# Mutating a nanobody against a DUF86 domain-containing protein

The nanobody covered a largely helical surface of a DUF86 domain-containing protein from Opitutae, together with the adjoining loops. This surface mixed charged, aromatic and aliphatic side chains. All structures and binding effects described here were computed, not measured, and may be mistaken.

Target sequence: MPRKLEKLVHDARGACDELRTFTRGKTYEDLLEDRGLQLILERLFEVLGEALNRLRNLDEEAFQQITDGHRIIGTRNLLAHGYDVVDHEILWAAVQSSLGHLEKDLERILHT

Starting nanobody (VHH) sequence: EVQLVESGGGLVQAGGSLRLSCVASGIIDDEHSLAWYRQPPGNERDWVATIYDDDLNYADSVKGRFTVSRDNAKNTLYLQMNSLEPEDTATYYCWDMSDNIWGQGTLVTVSS

Structure prediction before any mutation:
């Protein structure tokens, strides 16, 4: 595995691990009431989305193995380039529906 | 590079309907996050709707009146606008959030 690809996969996995840690035992209502948690998730999605975007540019075939990869990149672009206040429902939905698949897909890429 | 072209804008009386189209020159599919934004005259761009796969989100001001959809075979994003109001007057833009690409916009004018 190329060294650049391995680093991007490790960066993405690191962001996934932190997202899981900070959201463990939390509800969407907890997120809405905790500005600190909101900022943490926003930053972690920026890291994750950027790593996945660079992965897509480096190795599109590897990126195609990632379920919901485009969703995560789109969420990062919303945070960076959207004109609106961040809709935390979008971030929360991505954590709940995509994070588990993403972690498995990243692990699979490391062993290919 | 993917290019997006909006169409279907025009002049319509209040209470009327329009369907906007956004045609992509490249592949967009249900894995891409896509959005509609609008810019009222003299104002900033405002979010209208987002679609990712089957997940649809709408701004409160358009819920129940507007419907976003896509036709992956035609690489086309749609916005069906019903019960139009003068406040809906704006230039409407489509955004491929996953690729961070904006269209050029189509003008909708709703007259009293």
């Amino acid at each position: 595995m190329p060294r650049k690809l391995e680093k991007l996969v490790h960066d993405a996995r690191g962001a996934c691990d932190e997202l899981r840690t900070f959201t463990r035992g939390k509800t969407y209502e907890d997120l809405l009431e905790d500005r600190g948690l909101q900022l943490i998730l926003e930053r972690l999605f920026e890291v994750l989305g950027e790593a996945l975007n660079r992965l897509r540019n480096l190795d599109e075939e590897a990126f195609q193995q990632i379920t919901d990869g485009h969703r995560i990149i789109g969420t990062r672009n919303l945070l960076a380039h959207g004109y609106d206040v961040v809709d935390h429902e979008i971030l929360w939905a991505a954590v709940q529906s995509s994070l588990g698949h993403l972690e498995k897909d990243l692990e699979r890429i490391l062993h290919t | 590079e993917v290019q997006l072209v909006e169409s279907g804008g025009g002049l319509v009386q209040a209470g009327g309907s329009l369907r906007l189209s956004c045609v992509a020159s490249g592949i967009i599919d249900d894995e891409h996050s896509l959005a509609w934004y609008r810019q009222p005259p003299g104002n900033e761009r405002d979010w209208v709707a987002t679609i990712y796969d089957d997940d649809l989100n709408y701004a409160d001001s358009v819920k129940g009146r507007f419907t976003v959809s896509r036709d992956n075979a035609k690489n086309t994003l749609y916005l069906q606008m019903n019960s139009l109001e003068p406040e809906d007057t704006a230039t409407y833009y489509c955004w491929d959030m996953s690729d961070n690409i904006w269209g050029q916009g189509t003008l909708v004018t709703v007259s009293s």

Residues are numbered sequentially along each chain, not by an antibody scheme. All mutations were in the binder. Each trial was built on and compared with the baseline, meaning the best design up to that point.

## Trial 1. S33F and Y52N

S33F replaced a CDR1 serine that only grazed target His70 and Arg71. Y52N replaced a CDR2 tyrosine that hydrogen-bonded to target Asp68 and lay against Asp68 and Arg71. Predicted affinity was lower, and the starting design remained the baseline. The variant could not be placed reliably, so crowding by phenylalanine and loss of the tyrosine ring were both possible causes.

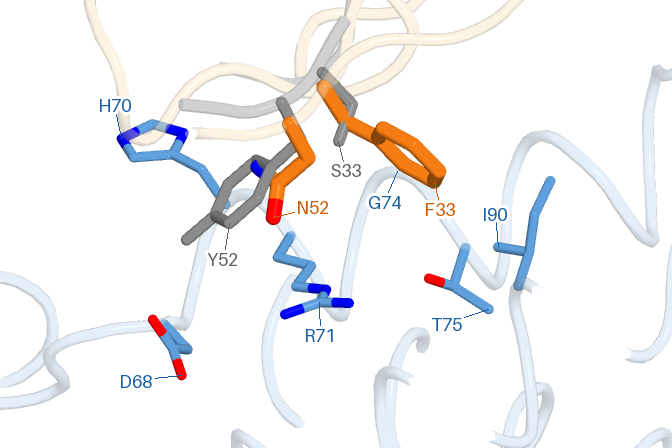
S33F and Y52N near target Asp68, His70 and Arg71, with old side chains in gray, new ones in orange and target residues in blue. Throughout, dashed lines are the polar contacts of just the one model drawn; the text counts only contacts that most of the models share.

## Trial 2. H32N and S98R

H32N changed a CDR1 histidine in light contact with target His70. S98R changed a CDR3 serine that rested on His70, hydrogen-bonded to its backbone and used its own backbone to bond to target Arg56. The variant was predicted to bind much more weakly and was dropped. No dependable pose emerged. A long, positive side chain may have fitted poorly near Arg56, although the mutations were not separated.

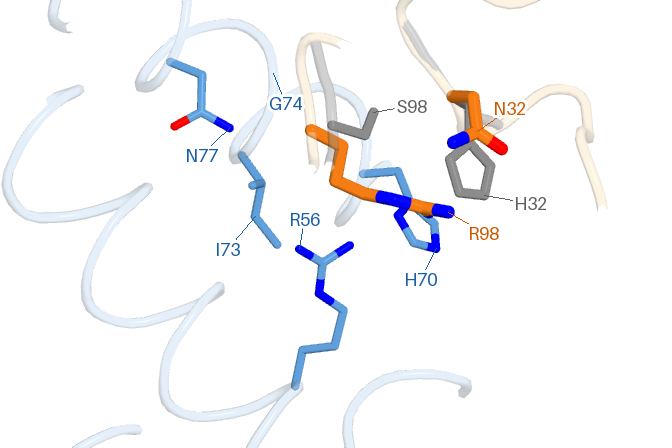
H32N and S98R laid onto the earlier design's pose, with target Arg56, His70 and Asn77.

## Trial 3. E31R and D55S

E31R reversed the charge of a CDR1 residue that brushed target His70 and Arg71, while D55S removed a CDR2 salt bridge to Arg71. Predicted affinity was much higher, and both mutations entered the baseline.

Binder Arg31 hydrogen-bonded to the backbone of target Gln64, Ile66 and Thr67, and to the Gln64 side chain. Binder Ser55 kept only a light contact with Arg71, and framework Trp47 gained packing against target Ile90. Arginine can donate hydrogen bonds to several backbone carbonyls at once, which plausibly suited this junction of helix and loop. The paired change left each mutation's share unresolved.

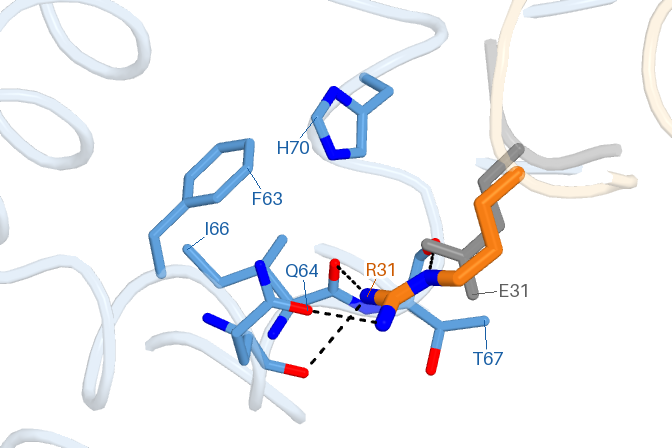
E31R beside target Gln64, Ile66, Thr67 and His70.

## Trial 4. H32T and Y52W

H32T shortened a residue that now packed against target His70, and Y52W enlarged the ring that contacted target Asp68 and Arg71. The pair was predicted to destabilize the complex strongly and was not kept.

Binder Thr32 made no persistent contact. Trp52 lay against target Arg71, Gly74, Thr75 and Ile90 but lacked the hydrogen bond to Asp68. Binder Arg31 lost its bonds to target Gln64, and binder Asp53 came close to the like-charged Asp68. The broader packing apparently did not make up for these changes.

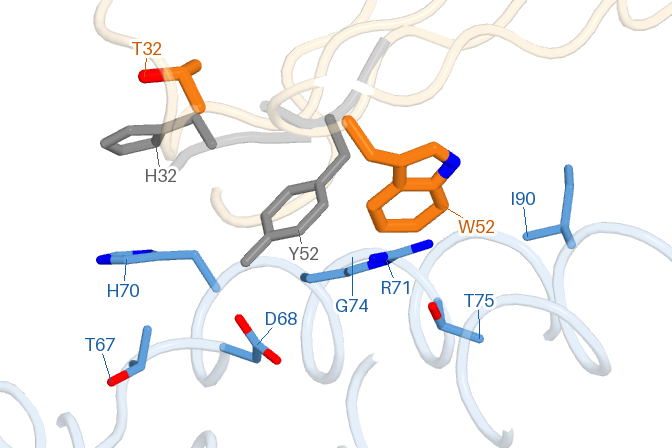
H32T and Y52W among target Asp68, His70, Arg71, Gly74, Thr75 and Ile90.

## Trial 5. R31L

R31L put leucine in place of the arginine bonded to target Gln64, Ile66 and Thr67. This variant was expected to be a much weaker binder, and Arg31 stayed. Its position on the target was uncertain, but leucine has neither arginine's reach nor its side-chain donors and presumably could not engage that backbone.

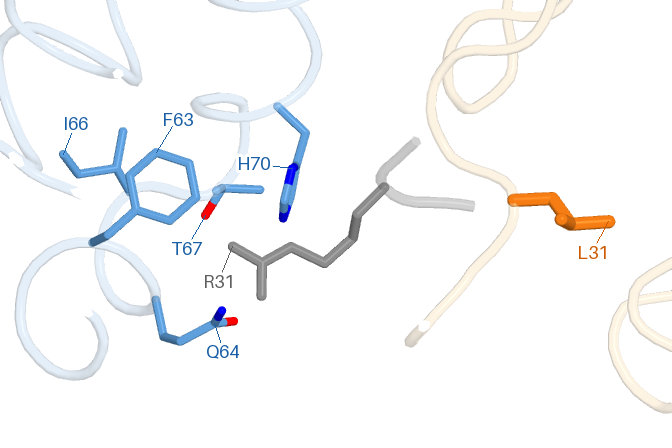
R31L laid onto the earlier design's pose, near target Gln64, Ile66 and Thr67.

## Trial 6. R31W

R31W offered a large aromatic ring where arginine had bonded to target Gln64, Ile66 and Thr67. Predicted affinity was far lower, leaving the baseline unchanged. Binder Trp31 merely grazed target His70. Binder Tyr52 gained contact with target Ile90 but lost its bond to Asp68, and binder Trp47 left target Asp87 and Ile90. Bulk seemed no substitute for arginine's hydrogen bonds, which may also have held the rest of the interface in register.

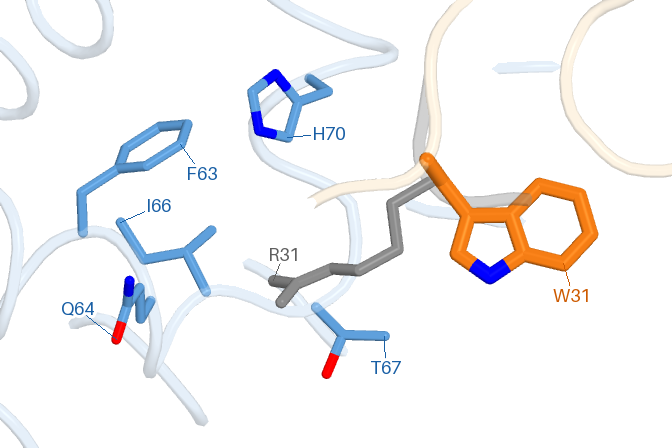
R31W with target Gln64, Ile66, Thr67 and His70.

## Trial 7. S98D

S98D introduced a carboxylate at the CDR3 serine that contacted target His70 and Arg56. The mutation was predicted to destabilize the complex greatly and was discarded. No reliable pose was obtained. Although target Arg56 offered an opposite charge nearby, the site may have been too cramped for aspartate, which also cannot donate a side-chain hydrogen bond as serine does.

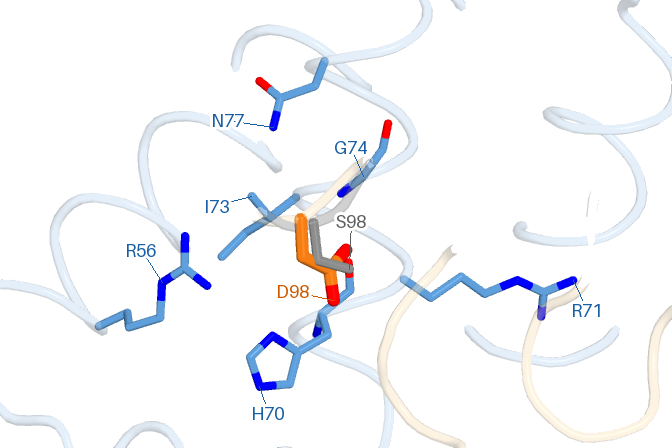
S98D laid onto the earlier design's pose, near target Arg56, His70 and Gly74.

## Trial 8. S33T and Y52H

S33T added a methyl group at the edge of target His70 and Arg71, and Y52H shortened the aromatic residue bonded to target Asp68. Much weaker binding was predicted, so neither was retained. The arrangement of the complex was unresolved. Histidine may have fallen short of Asp68, but an effect of the branched threonine could not be excluded.

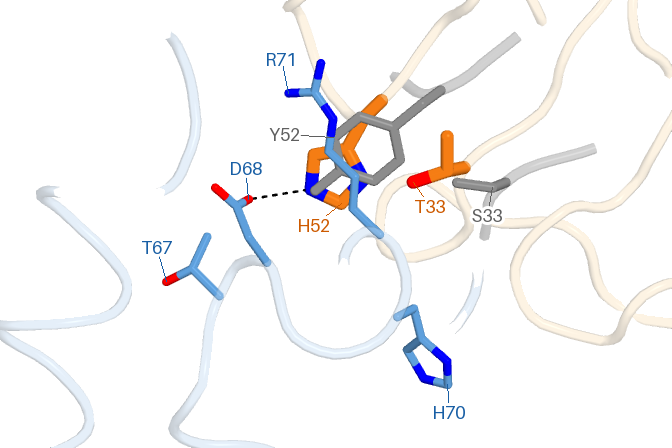
S33T and Y52H beside target Asp68, His70 and Arg71.

## Trial 9. N57K and N100S

N57K altered a CDR2 asparagine resting on target Ile90, and N100S altered a CDR3 asparagine hydrogen-bonded to target His81. The result was expected to be a far weaker binder and was set aside.

Binder Lys57 formed a salt bridge with target Glu89, and binder Asp53 formed one with target Arg71. However, binder Ser100 only skimmed target Asn77 and His81, binder Arg31 lost its bond to the Gln64 backbone, and binder Trp47 lost its packing on Asp87 and Ile90. Salt bridges near solvent often contribute little, and these apparently did not offset the losses.

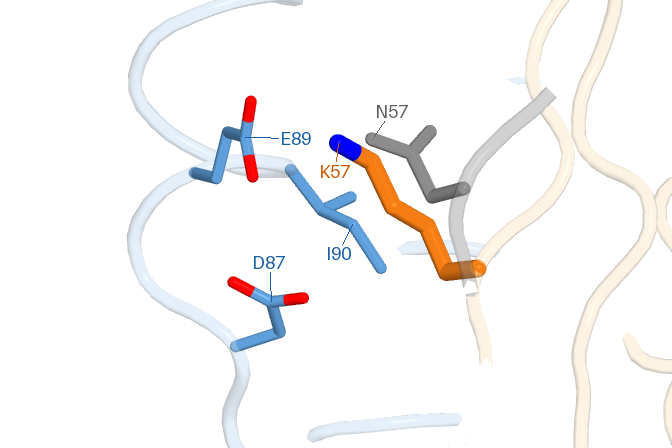
N57K near target Asp87, Glu89 and Ile90.

## Trial 10. Y52S and S55A

Y52S removed the ring lying against target Asp68 and Arg71, while S55A removed a hydroxyl from a residue just touching Arg71. Predicted affinity was substantially lower, and the baseline stood. Binder Ser52 hardly reached Arg71, Ala55 had no lasting contact, and Arg31 lost its bonds to target Gln64 and Ile66. Trimming CDR2 may therefore have loosened the hold of CDR1 as well.

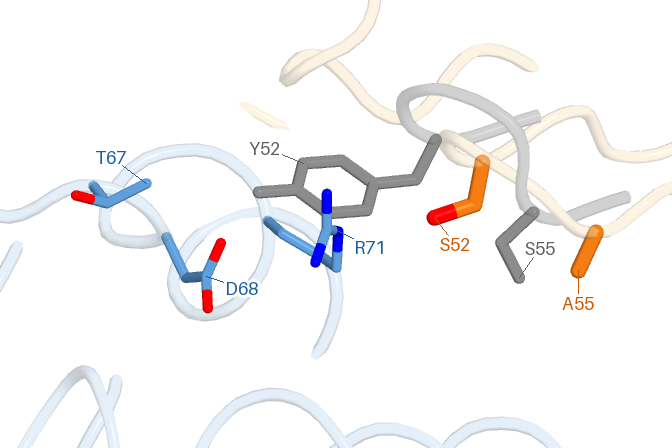
Y52S and S55A with target Thr67, Asp68 and Arg71.

## Trial 11. Y52H

Y52H, this time alone, replaced the tyrosine that bonded to target Asp68 and lay against Arg71. The variant was predicted to bind far more weakly, and Tyr52 was kept. It gave no trustworthy pose, but it showed that this mutation could lower predicted affinity without S33T. A polar ring alone seemed insufficient, perhaps because tyrosine's length and hydroxyl placement mattered.

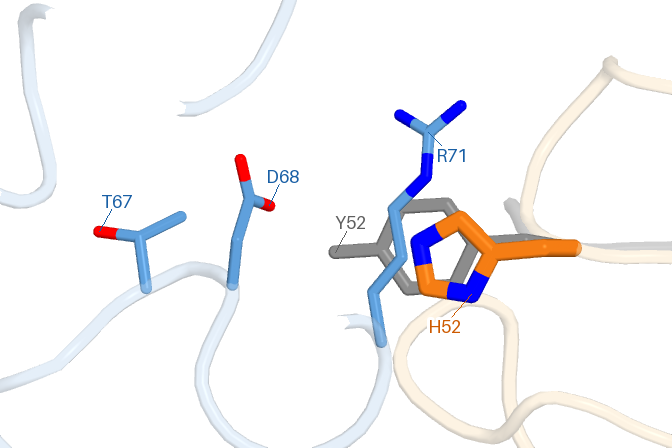
Y52H beside target Thr67, Asp68 and Arg71.

## Trial 12. R31Y

R31Y substituted a hydroxyl-bearing ring for the arginine that engaged target Gln64, Ile66 and Thr67. Strong destabilization of the complex was predicted, and the mutation was not adopted. Binder Tyr31 made only glancing contact with target His70 and Arg71. Like tryptophan, it carried a donor on a rigid ring, which probably could not mimic arginine's flexible reach and spread of donors.

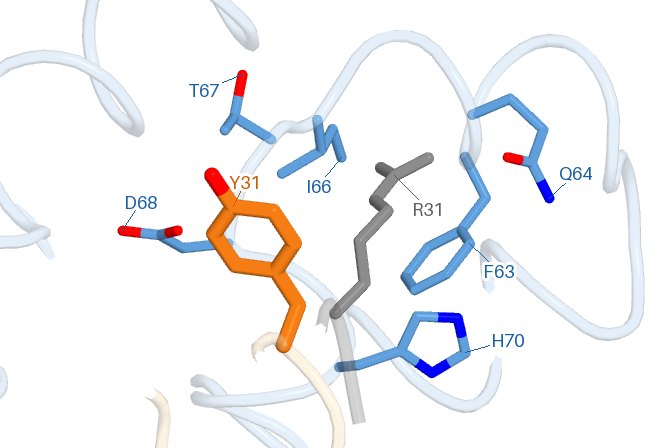
R31Y near target Gln64, Ile66, Thr67 and His70.

## Trial 13. S98T and D99T

S98T added a branch to the serine nestled against target His70, and D99T removed the neighboring salt bridge to target Arg56. Predicted affinity was much lower, so the baseline was retained. The model did not settle on a convincing pose. Crowding at binder position 98, loss of the charge pair, or both could have been responsible.

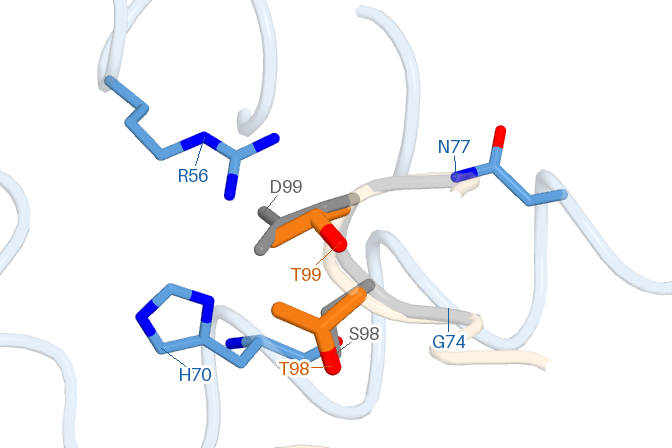
S98T and D99T laid onto the earlier design's pose, with target Arg56, His70 and Asn77.

## Trial 14. R31Y and Y52S

R31Y and Y52S together replaced the residue bonded to target Gln64, Ile66 and Thr67 and the residue contacting target Asp68 and Arg71. The double mutant was expected to be a much weaker binder and was dropped. It could not be positioned with confidence. R31Y had been unfavorable alone, and nothing suggested that a smaller residue at binder position 52 compensated.

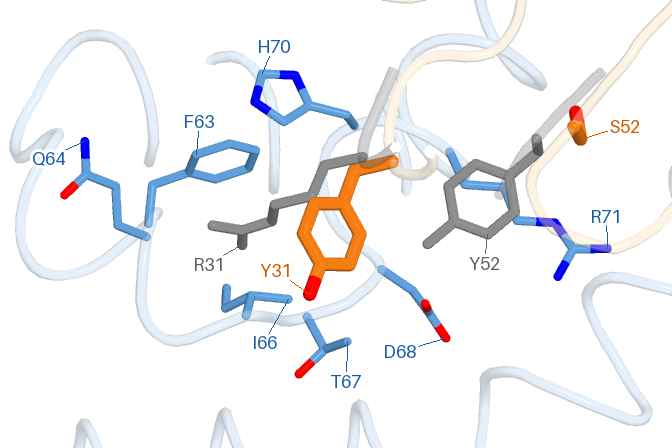
R31Y and Y52S among target Gln64, Ile66, Thr67, Asp68 and Arg71.

## Trial 15. R31L and W95L

R31L removed the arginine bonded to target Gln64, Ile66 and Thr67. W95L shrank a CDR3 tryptophan that lay across target Asn77, Leu78, His81 and Gly82. Far weaker binding was predicted, and neither mutation was carried forward. The nanobody adopted a different pose in which neither leucine made sustained target contact. Since R31L alone had been strongly unfavorable, the cost of W95L remained unknown.

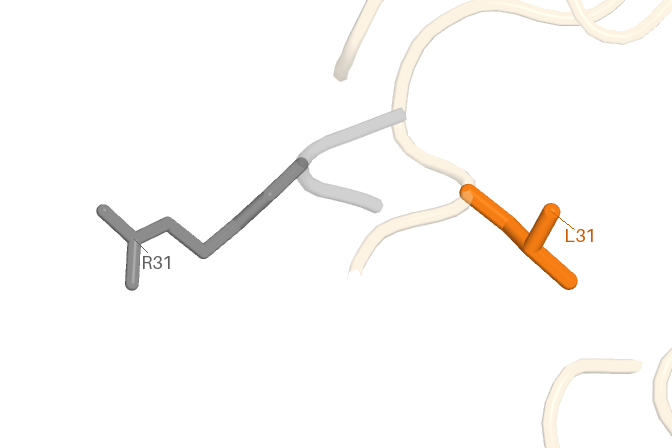
R31L with the old binder laid onto the new pose, where no target residue is close enough to be drawn.

## Trial 16. S98G

S98G removed the side chain of the serine that rested on target His70 and bonded to its backbone, while its own backbone bonded to target Arg56. The variant was predicted to bind more tightly and became the baseline.

Binder Gly98 kept the backbone bond to Arg56. Target His70 gained hydrogen bonds with binder Asp96 and the backbone of binder Ser33, although binder Arg31 lost its bond to the Gln64 side chain. Glycine's small size and flexibility may have let the loops settle around His70. Limited room would also fit the lower predicted affinity of the variants carrying arginine, aspartate or threonine here.

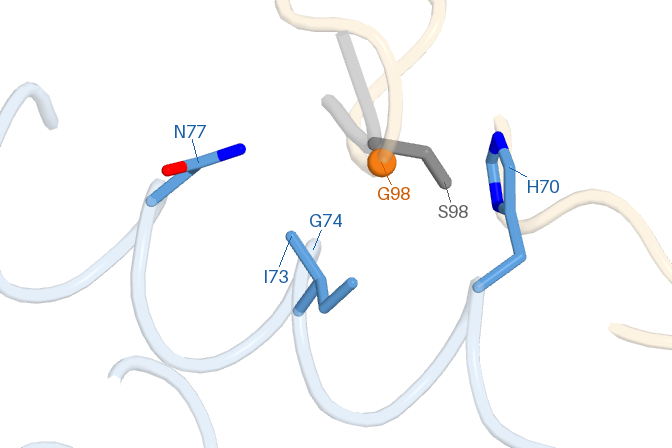
S98G near target His70, Ile73, Gly74 and Asn77.

## Trial 17. S55T and W95Y

S55T changed a serine that now hydrogen-bonded to target Arg71, and W95Y changed the tryptophan lying against target Asn77 and Leu78. Predicted affinity was far lower, and both were discarded.

Binder Thr55 only brushed target Arg71 and Ala93. Binder Tyr95 packed against and hydrogen-bonded to target His81 instead of Asn77 and Leu78. A like-charge approach between binder Asp46 and target Asp84 also disappeared. These gains apparently did not repay the lost packing and Arg71 bond, though neither mutation could be singled out.

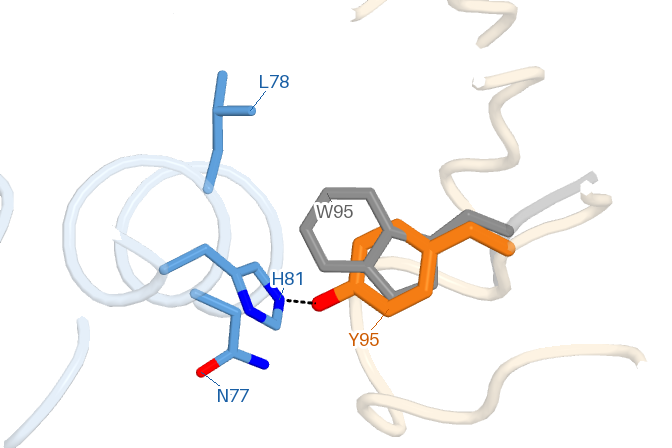
W95Y with target Asn77, Leu78 and His81.

## Trial 18. M97S and G98L

M97S shortened a CDR3 methionine that covered target Gly74 and bonded through its backbone to target Asn77. G98L added bulk to the glycine whose backbone bonded to target Arg56. Together they were predicted to destabilize the complex severely and were not kept. No credible pose was found. Serine may have left the surface over Gly74 unfilled, while leucine may have crowded position 98.

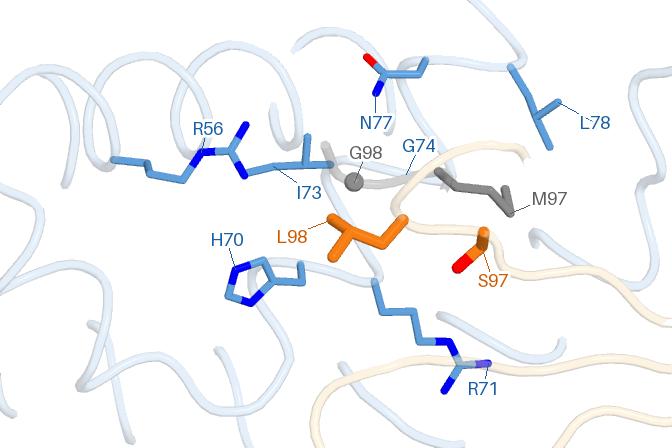
M97S and G98L laid onto the earlier design's pose, near target Arg56, His70, Gly74 and Asn77.

## Trial 19. H32Y

H32Y enlarged the CDR1 ring that packed against target His70. The variant was expected to be a much weaker binder, and His32 remained. Without a reliable pose, contacts could not explain the result, although the close fit around His70 may have suited histidine's size and shape.

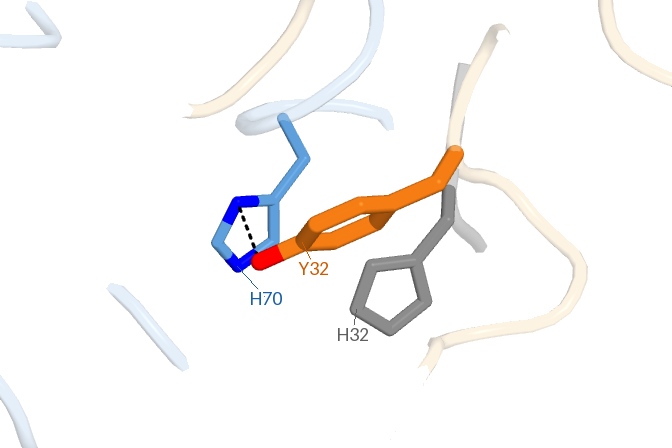
H32Y beside target His70.

## The best design and what the target favors

The best design came from trial 16 and carried E31R, D55S and S98G. It was predicted to bind much more tightly than the starting nanobody, with moderate confidence in the modelled interface.

Final sequence: EVQLVESGGGLVQAGGSLRLSCVASGIIDDRHSLAWYRQPPGNERDWVATIYDDSLNYADSVKGRFTVSRDNAKNTLYLQMNSLEPEDTATYYCWDMGDNIWGQGTLVTVSS

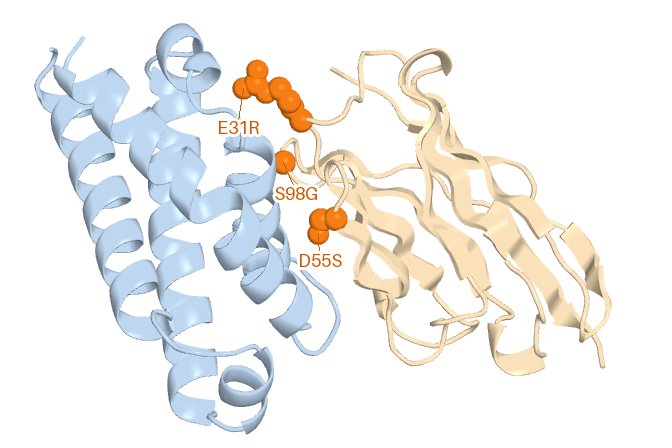
The final complex, with the target in pale blue, the binder in pale orange and side chains differing from the start as orange spheres.

The predictions favored arginine at binder position 31, donating hydrogen bonds to the backbone of target Gln64, Ile66 and Thr67. They favored tyrosine at position 52, bonding to target Asp68 and packing against Arg71. Around target His70, they preferred histidine at binder position 32 and glycine at 98, with binder Ser33 and Asp96 supplying hydrogen bonds.

Other modelled contacts appeared worth keeping, although they were not tested singly. Binder Trp95 and Met97 provided large, mostly nonpolar side chains over target Gly74, Asn77 and Leu78, binder Asp99 paired with target Arg56, and binder Ser55 bonded to target Arg71. The framework also took part, with Arg45 and Trp102 against target Tyr83, Trp47 against Asp87 and Ile90, and Lys63 paired with Glu89.

The predictions argued against leucine or aromatic rings at binder position 31, replacement of His32 or Tyr52, and anything larger than serine at 98. They also disfavored adding salt bridges or packing at the expense of the existing hydrogen bonds.